Target, the pre-rRNA-processing protein TSR2 homolog from Schistosomatidae: MDLFNLYTKKILDSWTALRLGLNQESGGPNTQQKVGLLYEHLPQVILKSKHEDEISDFLEDYLDDELNIICEDNSHEEVARLIYEGLLLFRNKNTHELQDKIDKLTTGCNLNQCLPQDQTTDADDLTCSESDSGSEEDIDME

Starting nanobody (VHH): QVQLQESGGGLVQPGGSLRLSCAASGTYRFSMIAGWYRQAPGKERELVASITRFGVAMYAESVEGRFTISRDNVKNTLYLQMNSLKPEDTAMYYCRDEVANSWGQGTQVTVSS

Predicted structure:
């Protein structure tokens, strides 16, 4: 119902570390239930947060302590940043832009809109992903 | 085996207050998410409130504004402050470690004139 809850859900659905942990049952026999609890509680955690790092810390601690997922790639920081951007849009009642972000995540494997490949150095690299449509269930990505 | 023990229940008049506590035995520590549930006679057990280790709480609509959940991570204890109690709050109250799916034995709260 809540647009912000949907946005948060879509971000978590896109989070590779979380999806790998779910597939590997990294939290044990109750991994799916523990992931469900994360989805259920995270929106309120976010709404009560005053700083991005509170979201990042919660995500890191939950994944590590409850799901045995250690974010060595620091992806929890990027996830927290994306969530915080959505929070600011939500608080400013910028529903058009928030809906646009949700739409982009929902169609996430739009073939022509892969995340920008690095075309320069530093935070960018020119990695050509395979032009795989991702329409099959085979999710072997290199 | 994890053992959670509730205390603080009792008989109180409408409009009164009670504070429930839940302690874990031994070296057990509550997981990231813990909560209070209640079950009235003839009804199903329902969530009253839950709280994260970071202190972020959620409440059922029927108790919001009247009940306050809190936790002390050092004492490893979960609390429920219940104010402005009504007869419909009469129930057995249970604490639960949501992530571990562990329940206490319950403490009775009875609100009657």
């Amino acid at each position: 119902m809540d647009l912000f809850n949907l946005y948060t859900k879509k971000i978590l659905d896109s989070w590779t570390a979380l999806r790998l942990g779910l597939n590997q049952e990294s939290g044990g026999p109750n991994t799916q239930q523990k992931v469900g609890l994360l989805y259920e509680h995270l929106p309120q955690v976010i709404l009560k947060s005053k700083h991005e790092d509170e979201i990042s810390d919660f995500l890191e601690d939950y994944l590590d302590d409850e799901l045995n997922i250690i974010c060595e790639d620091n992806s929890h920081e990027e996830v927290a940043r994306l969530i915080y951007e959505g929070l600011l849009l939500f608080r400013n009642k910028n529903t058009h832009e928030l809906q646009d972000k949700i739409d982009k995540l929902t169609t996430g494997c739009n073939l022509n809109q892969c995340l920008p490949q690095d075309q320069t150095t530093d935070a960018d690299d020119l990695t050509c992903s395979e032009s795989d449509s991702g329409s099959e269930e085979d999710i072997d990505m290199e | 085996q994890v053992q959670l023990q509730e205390s603080g229940g009792g008989l109180v008049q409408p409009g009164g207050s009670l504070r429930l506590s839940c302690a874990a035995s031994g070296t057990y520590r509550f997981s990231m998410i813990a909560g209070w549930y209640r079950q009235a006679p003839g009804k199903e057990r329902e969530l009253v409130a839950s709280i994260t280790r970071f202190g972020v709480a959620m409440y059922a609509e029927s108790v919001e504004g009247r009940f306050t959940i809190s936790r002390d991570n050092v004492k490893n204890t979960l609390y429920l402050q219940m104010n402005s109690l009504k007869p419909e709050d009469t129930a057995m109250y249970y604490c639960r470690d949501e992530v571990a799916n562990s329940w206490g034995q319950g403490t009775q709260v009875t609100v009657s004139s």

The site was a largely helical surface of the target, with Leu37, His41, Val45, Phe58 and Tyr62 available for packing and an acidic edge formed by Asp61, Asp65 and Glu66. All three of the nanobody's binding loops, CDR1, CDR2 and CDR3, reached it. Residues were numbered sequentially along each chain, not by an antibody scheme. All structures and binding effects described here were computed, not measured. Each candidate was compared with the parent sequence, the best design up to that point.

## Candidate 1: position 33

Mutating isoleucine 33 to leucine in CDR1 sent computed binding sharply down. The binder's Ile33 had packed against target Leu37, His41 and Tyr62, whereas the mutant could not be placed reliably on the target. The two side chains are equal in size and similarly hydrophobic, so the fit probably depended on isoleucine's branch next to the backbone. The parent sequence was kept.

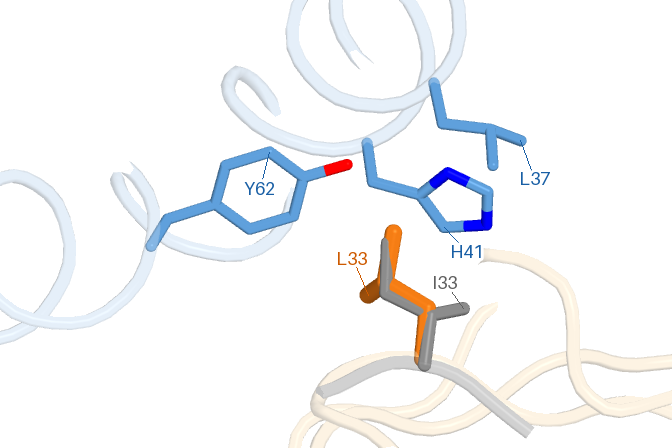
Isoleucine 33 to leucine, with the old side chain in gray, the new one in orange, and target Leu37, His41 and Tyr62 in blue. In every panel, a dashed line is a polar contact in that particular model; the text counts only contacts that most of the models share.

## Candidate 2: position 50

Serine 50 to glycine, in CDR2, was far inferior by the score and was dropped. The serine had formed a hydrogen bond with target His41, and the glycine variant gave no dependable model of the complex. Losing the hydroxyl was a likely cause, although glycine may also have loosened the backbone.

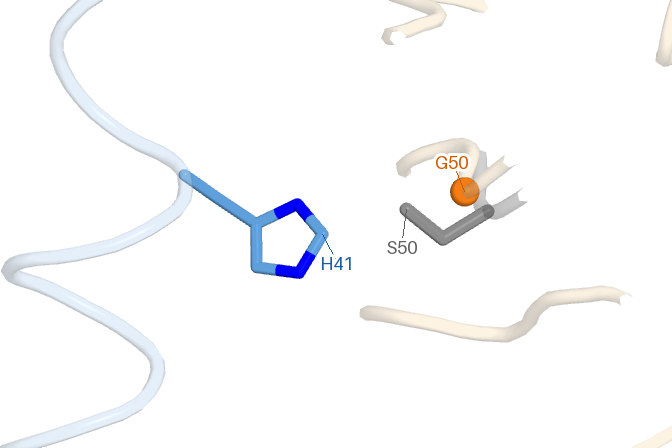
Serine 50 to glycine, shown with target His41.

## Candidate 3: position 57

With alanine 57 mutated to lysine in CDR2, computed binding went down. The alanine had grazed target Gln44 and Lys48, while the lysine grazed only Lys48. Placing two positive charges near each other may have been unfavorable, though so faint a contact was weak evidence. The binder's Asn101 gained packing against target Gln33, but the mutation was not retained.

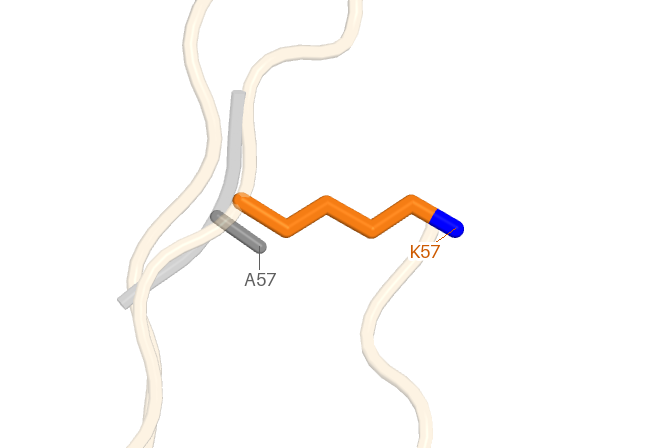
Alanine 57 to lysine, with no target residue near enough to be drawn.

## Candidate 4: position 99

The CDR3 mutation valine 99 to threonine raised computed binding and became part of the parent sequence. Valine had packed against target Lys34 and Glu66. Threonine kept both and added Leu37 and Tyr62, while the binder's Asn101 came against target Gln33. Threonine resembles valine in shape but replaces a methyl group with a hydroxyl, which plausibly suited a position between charged residues.

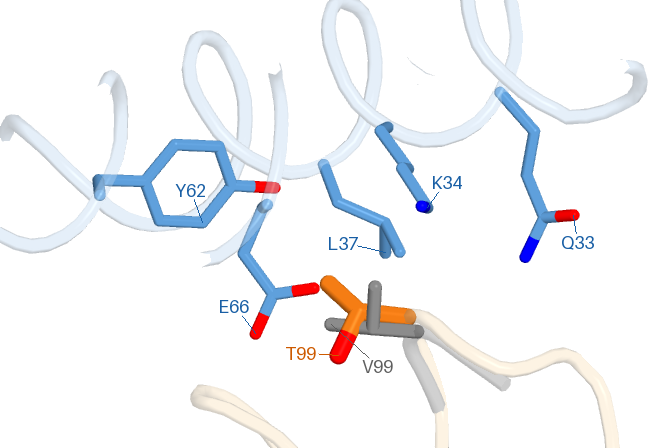
Valine 99 to threonine, among target Gln33, Lys34, Leu37, Tyr62 and Glu66.

## Candidate 5: position 33

Isoleucine 33 to leucine, now made alongside Thr99, produced a large fall in computed binding. The isoleucine's packing against target Leu37, His41 and Tyr62 again gave way to an uncertain placement of the binder. The change in CDR3 had evidently not relaxed the shape requirement in CDR1, and isoleucine stayed.

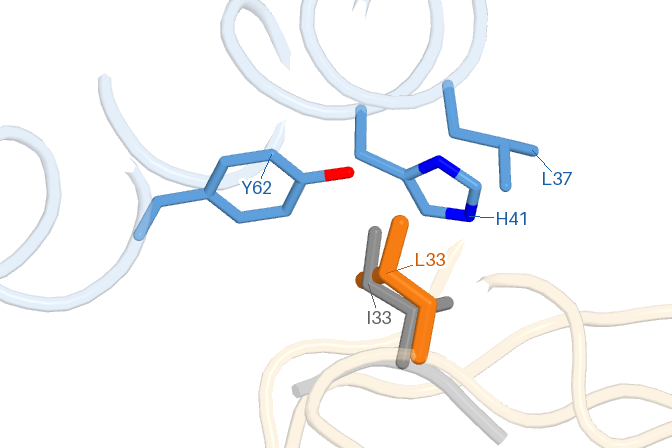
Isoleucine 33 to leucine, beside target Leu37, His41 and Tyr62.

## Candidate 6: positions 53 and 99

Arginine 53 to valine in CDR2, combined with threonine 99 to serine, was much inferior by the score. The arginine had formed salt bridges with target Asp65 and Glu66, and the threonine had packed against target Lys34, Leu37, Tyr62 and Glu66. No reliable complex emerged once the charge and the methyl group were removed. Either loss could have been responsible, and neither mutation was kept.

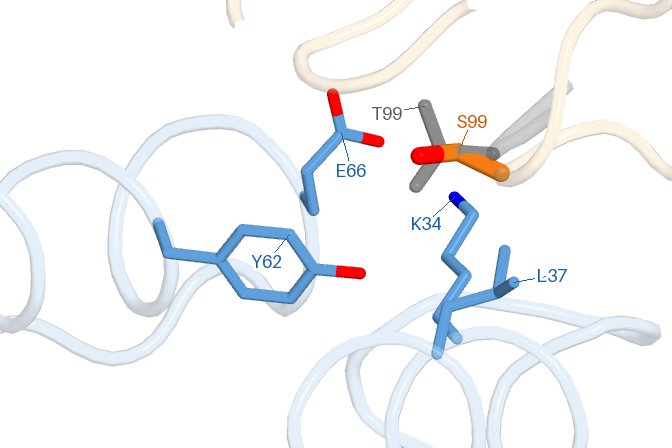
Threonine 99 to serine, with target Lys34, Leu37, Tyr62 and Glu66.

## Candidate 7: position 31

When serine 31 was mutated to glutamine in CDR1, computed binding went down steeply. The serine had only brushed target Glu66, whereas the longer glutamine packed against it. This added contact did not explain the decline, but it showed that touching more of the target need not help. The parent sequence was unchanged.

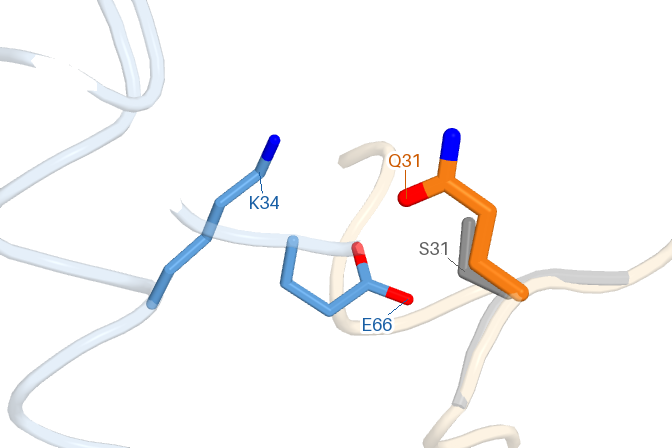
Serine 31 to glutamine, near target Lys34 and Glu66.

## Candidate 8: position 54

Phenylalanine 54 to asparagine, in CDR2, was superior by the score and was carried forward. The aromatic ring had packed against target Asp57, Phe58 and Asp61, while the asparagine made only glancing contact with target Val45 and Phe58. The lost packing offered no direct explanation for the gain. Possibly a bulky ring sat poorly beside two carboxylates, and a smaller polar side chain let the loop settle.

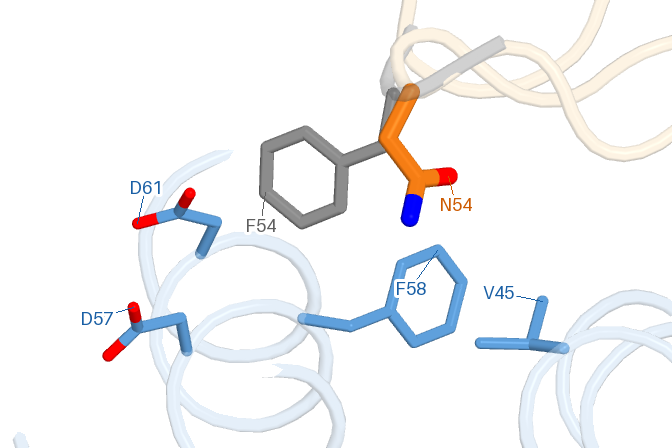
Phenylalanine 54 to asparagine, with target Val45, Asp57, Phe58 and Asp61.

## Candidate 9: positions 52 and 99

Threonine 52 to valine in CDR2 and threonine 99 to aspartate were introduced together, and computed binding went up. Both entered the parent sequence. The binder's Val52 packed against target His41 and Phe58, as the threonine had.

In the parent model, the binder's Thr99 had packed against target Leu37, Tyr62 and Glu66 and hydrogen-bonded to Glu66. Aspartate gave up that bond and the Leu37 contact, but packed against Lys34, Tyr62 and Glu66 and hydrogen-bonded to Tyr62. The binder's Asp99 and Ala100 also each gained a backbone hydrogen bond with Asn30, in a target loop. These bonds may have offset the aspartate's closeness to the like-charged Glu66, although this comparison could not divide the credit between the mutations.

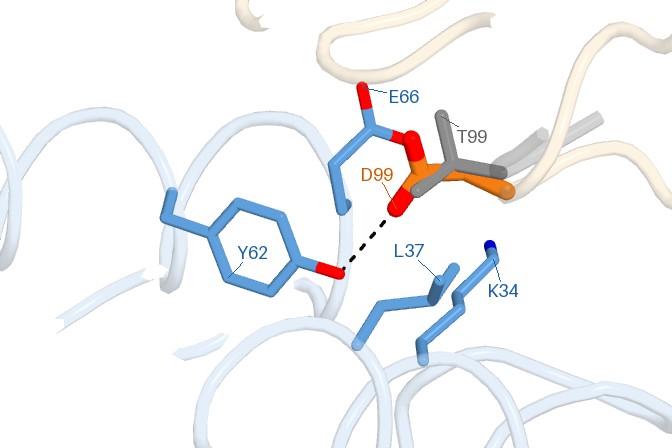
Threonine 99 to aspartate, among target Lys34, Leu37, Tyr62 and Glu66.

## Candidate 10: position 99

Mutating aspartate 99 to valine, the starting residue, lowered computed binding. Valine packed only against target Lys34 and Glu66, without the aspartate's hydrogen bonds to Tyr62 and Asn30. The binder's Ala100 also lost its bond with target Asn30, and its Asn101 left target Gln33. Because Val52 remained, this candidate isolated an advantage of aspartate over valine, probably from polar contacts that positioned CDR3. Asp99 was retained.

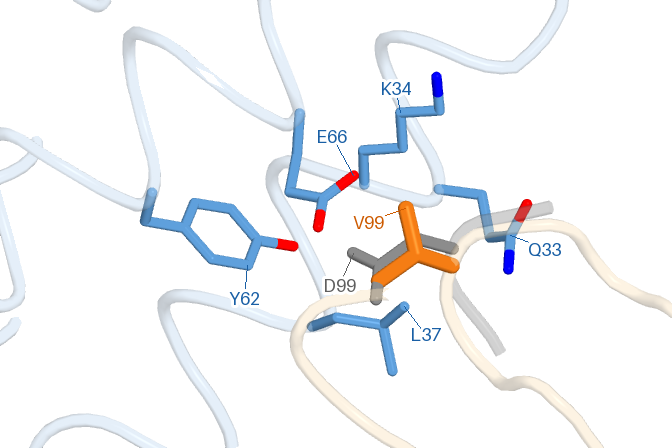
Aspartate 99 to valine, with target Gln33, Lys34, Leu37, Tyr62 and Glu66.

## Candidate 11: positions 50 and 96

Serine 50 to threonine, paired with arginine 96 to leucine in CDR3, left computed binding essentially level. Like serine, threonine packed against and hydrogen-bonded to target His41, consistent with a need for a hydroxyl there. The binder's Arg96 had only skimmed target Gln33, and the leucine made no persistent contact. The binder's Arg53 gained a salt bridge with target Glu66, but with no net benefit the parent sequence stood.

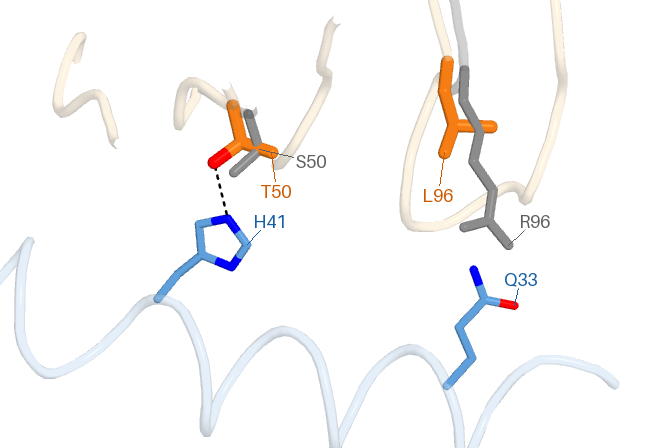
Serine 50 to threonine and arginine 96 to leucine, with target Gln33 and His41.

## Candidate 12: positions 99 and 101

A candidate carrying aspartate 99 to asparagine and asparagine 101 to leucine, both in CDR3, was inferior by the score. Asn99 hydrogen-bonded to target Lys34 but lacked the aspartate's contacts with target Asn30, Tyr62 and Glu66. Leu101 did not maintain the packing against target Gln33. The binder's Glu98 took over the contacts with target Asn30, Lys34 and Tyr62, losing its own backbone hydrogen bond with Gln33. The loop appeared to have shifted into a less favorable arrangement, which could not be assigned to either mutation alone. Both were discarded.

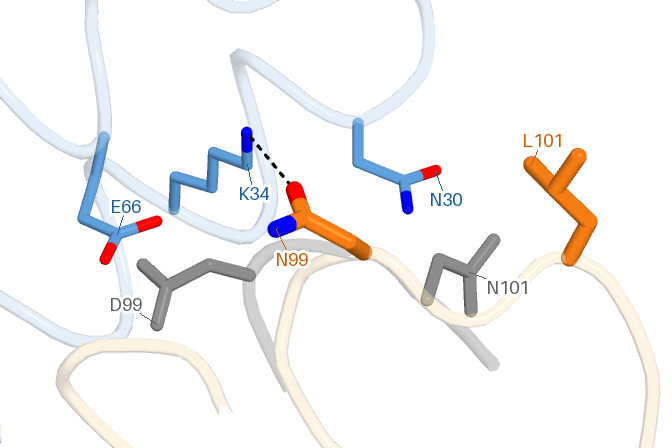
Aspartate 99 to asparagine and asparagine 101 to leucine, with the old binder laid onto the new pose beside target Asn30, Lys34 and Glu66.

## Candidate 13: position 53

Computed binding dropped heavily on mutating arginine 53 to threonine. The arginine had formed a salt bridge with target Asp65, and without it the binder had no well-defined position on the target. This single mutation suggested that the acidic edge called for a long, positively charged side chain, which a short neutral one could not replace. Arginine was kept.

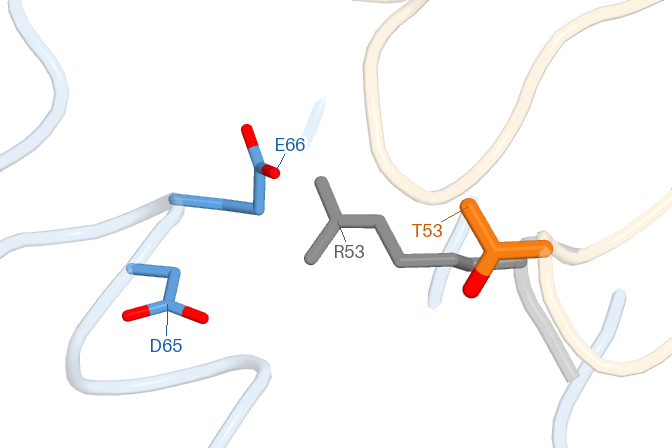
Arginine 53 to threonine, shown with target Asp65 and Glu66.

## Candidate 14: positions 33 and 53

Together, isoleucine 33 to leucine and arginine 53 to tyrosine were far inferior by the score and were not adopted. The parent's packing against target Leu37, His41 and Tyr62 and its salt bridge with target Asp65 gave way to an unreliable model. Tyrosine lacks arginine's charge, but its effect could not be judged because the leucine had already been enough to disrupt earlier parents.

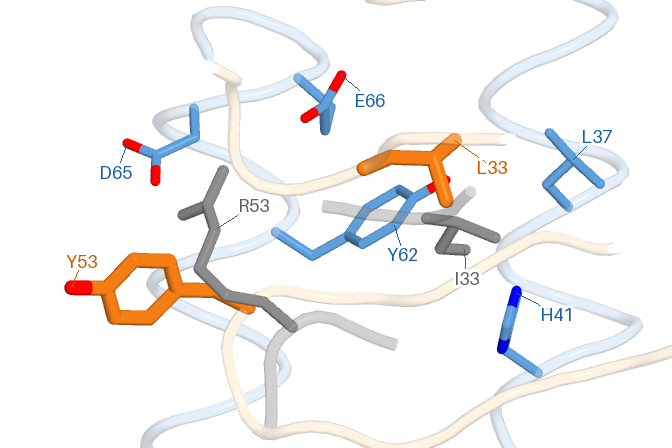
Isoleucine 33 to leucine and arginine 53 to tyrosine, with target Leu37, His41, Tyr62, Asp65 and Glu66.

## Candidate 15: position 54

Asparagine 54 to histidine brought computed binding down by a wide margin, so asparagine remained. The asparagine had lightly touched target Val45, whereas histidine lightly touched target Asp61. Larger changes occurred in CDR3, where the binder's Glu98 replaced Asp99 in packing against target Lys34 and hydrogen-bonding to target Tyr62. The binder's Arg53 also gained a salt bridge with target Glu66. As with phenylalanine, a ring at position 54 seemed unfavorable, here perhaps by shifting the wider interface.

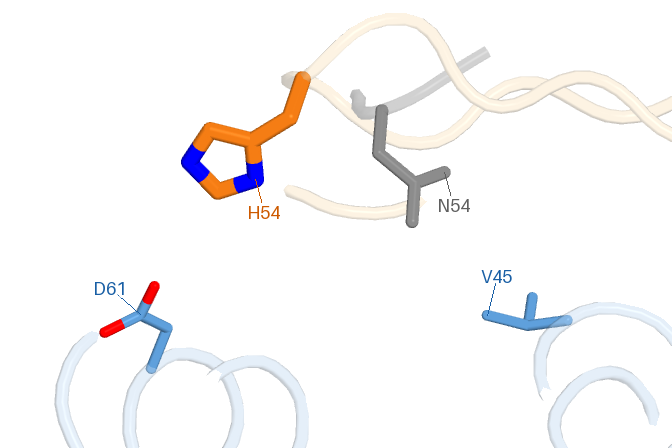
Asparagine 54 to histidine, near target Val45 and Asp61.

## The best design and what the target favored

The best design was candidate 9: QVQLQESGGGLVQPGGSLRLSCAASGTYRFSMIAGWYRQAPGKERELVASIVRNGVAMYAESVEGRFTISRDNVKNTLYLQMNSLKPEDTAMYYCRDEDANSWGQGTQVTVSS

It differed from the start by threonine 52 to valine, phenylalanine 54 to asparagine and valine 99 to aspartate. Its computed binding was far higher than that of the starting nanobody, and its interface was predicted with confidence.

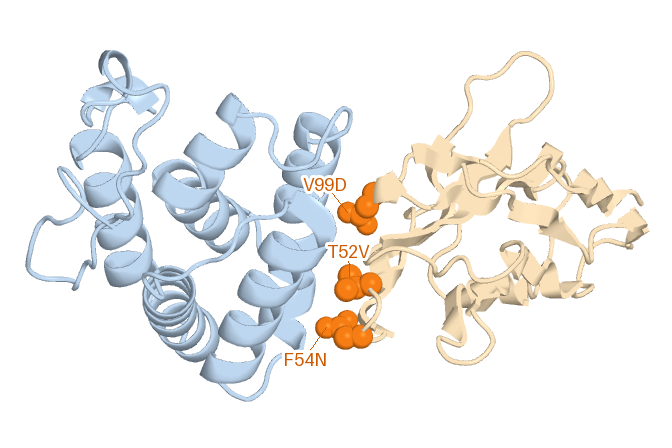
The whole final complex, with the target in pale blue, the binder in pale orange, and the side chains that differ from the start as orange spheres.

The predictions favored a binder with isoleucine at position 33 against target Leu37, His41 and Tyr62, a small hydroxyl side chain at 50 for target His41, and arginine at 53 for target Asp65. Around these, the binder's Met32 packed against target Phe58, Asp61, Tyr62 and Glu66, Val56 against target Gln44, Val45 and Lys48, and Met58 against target Glu40, His41 and Gln44. The binder's Glu98 contacted target Gln33 and Leu37. These four residues were never varied, so their requirements remained untested.

At binder position 99, the models preferred threonine or aspartate to valine, with aspartate hydrogen-bonding to target Tyr62 in the best design. Valine was accommodated at 52, and the small, polar asparagine was preferred at 54. The choices to avoid, according to the predictions, were leucine at 33, glycine at 50, loss of the positive charge at 53, aromatic rings at 54, glutamine at 31 and lysine at 57.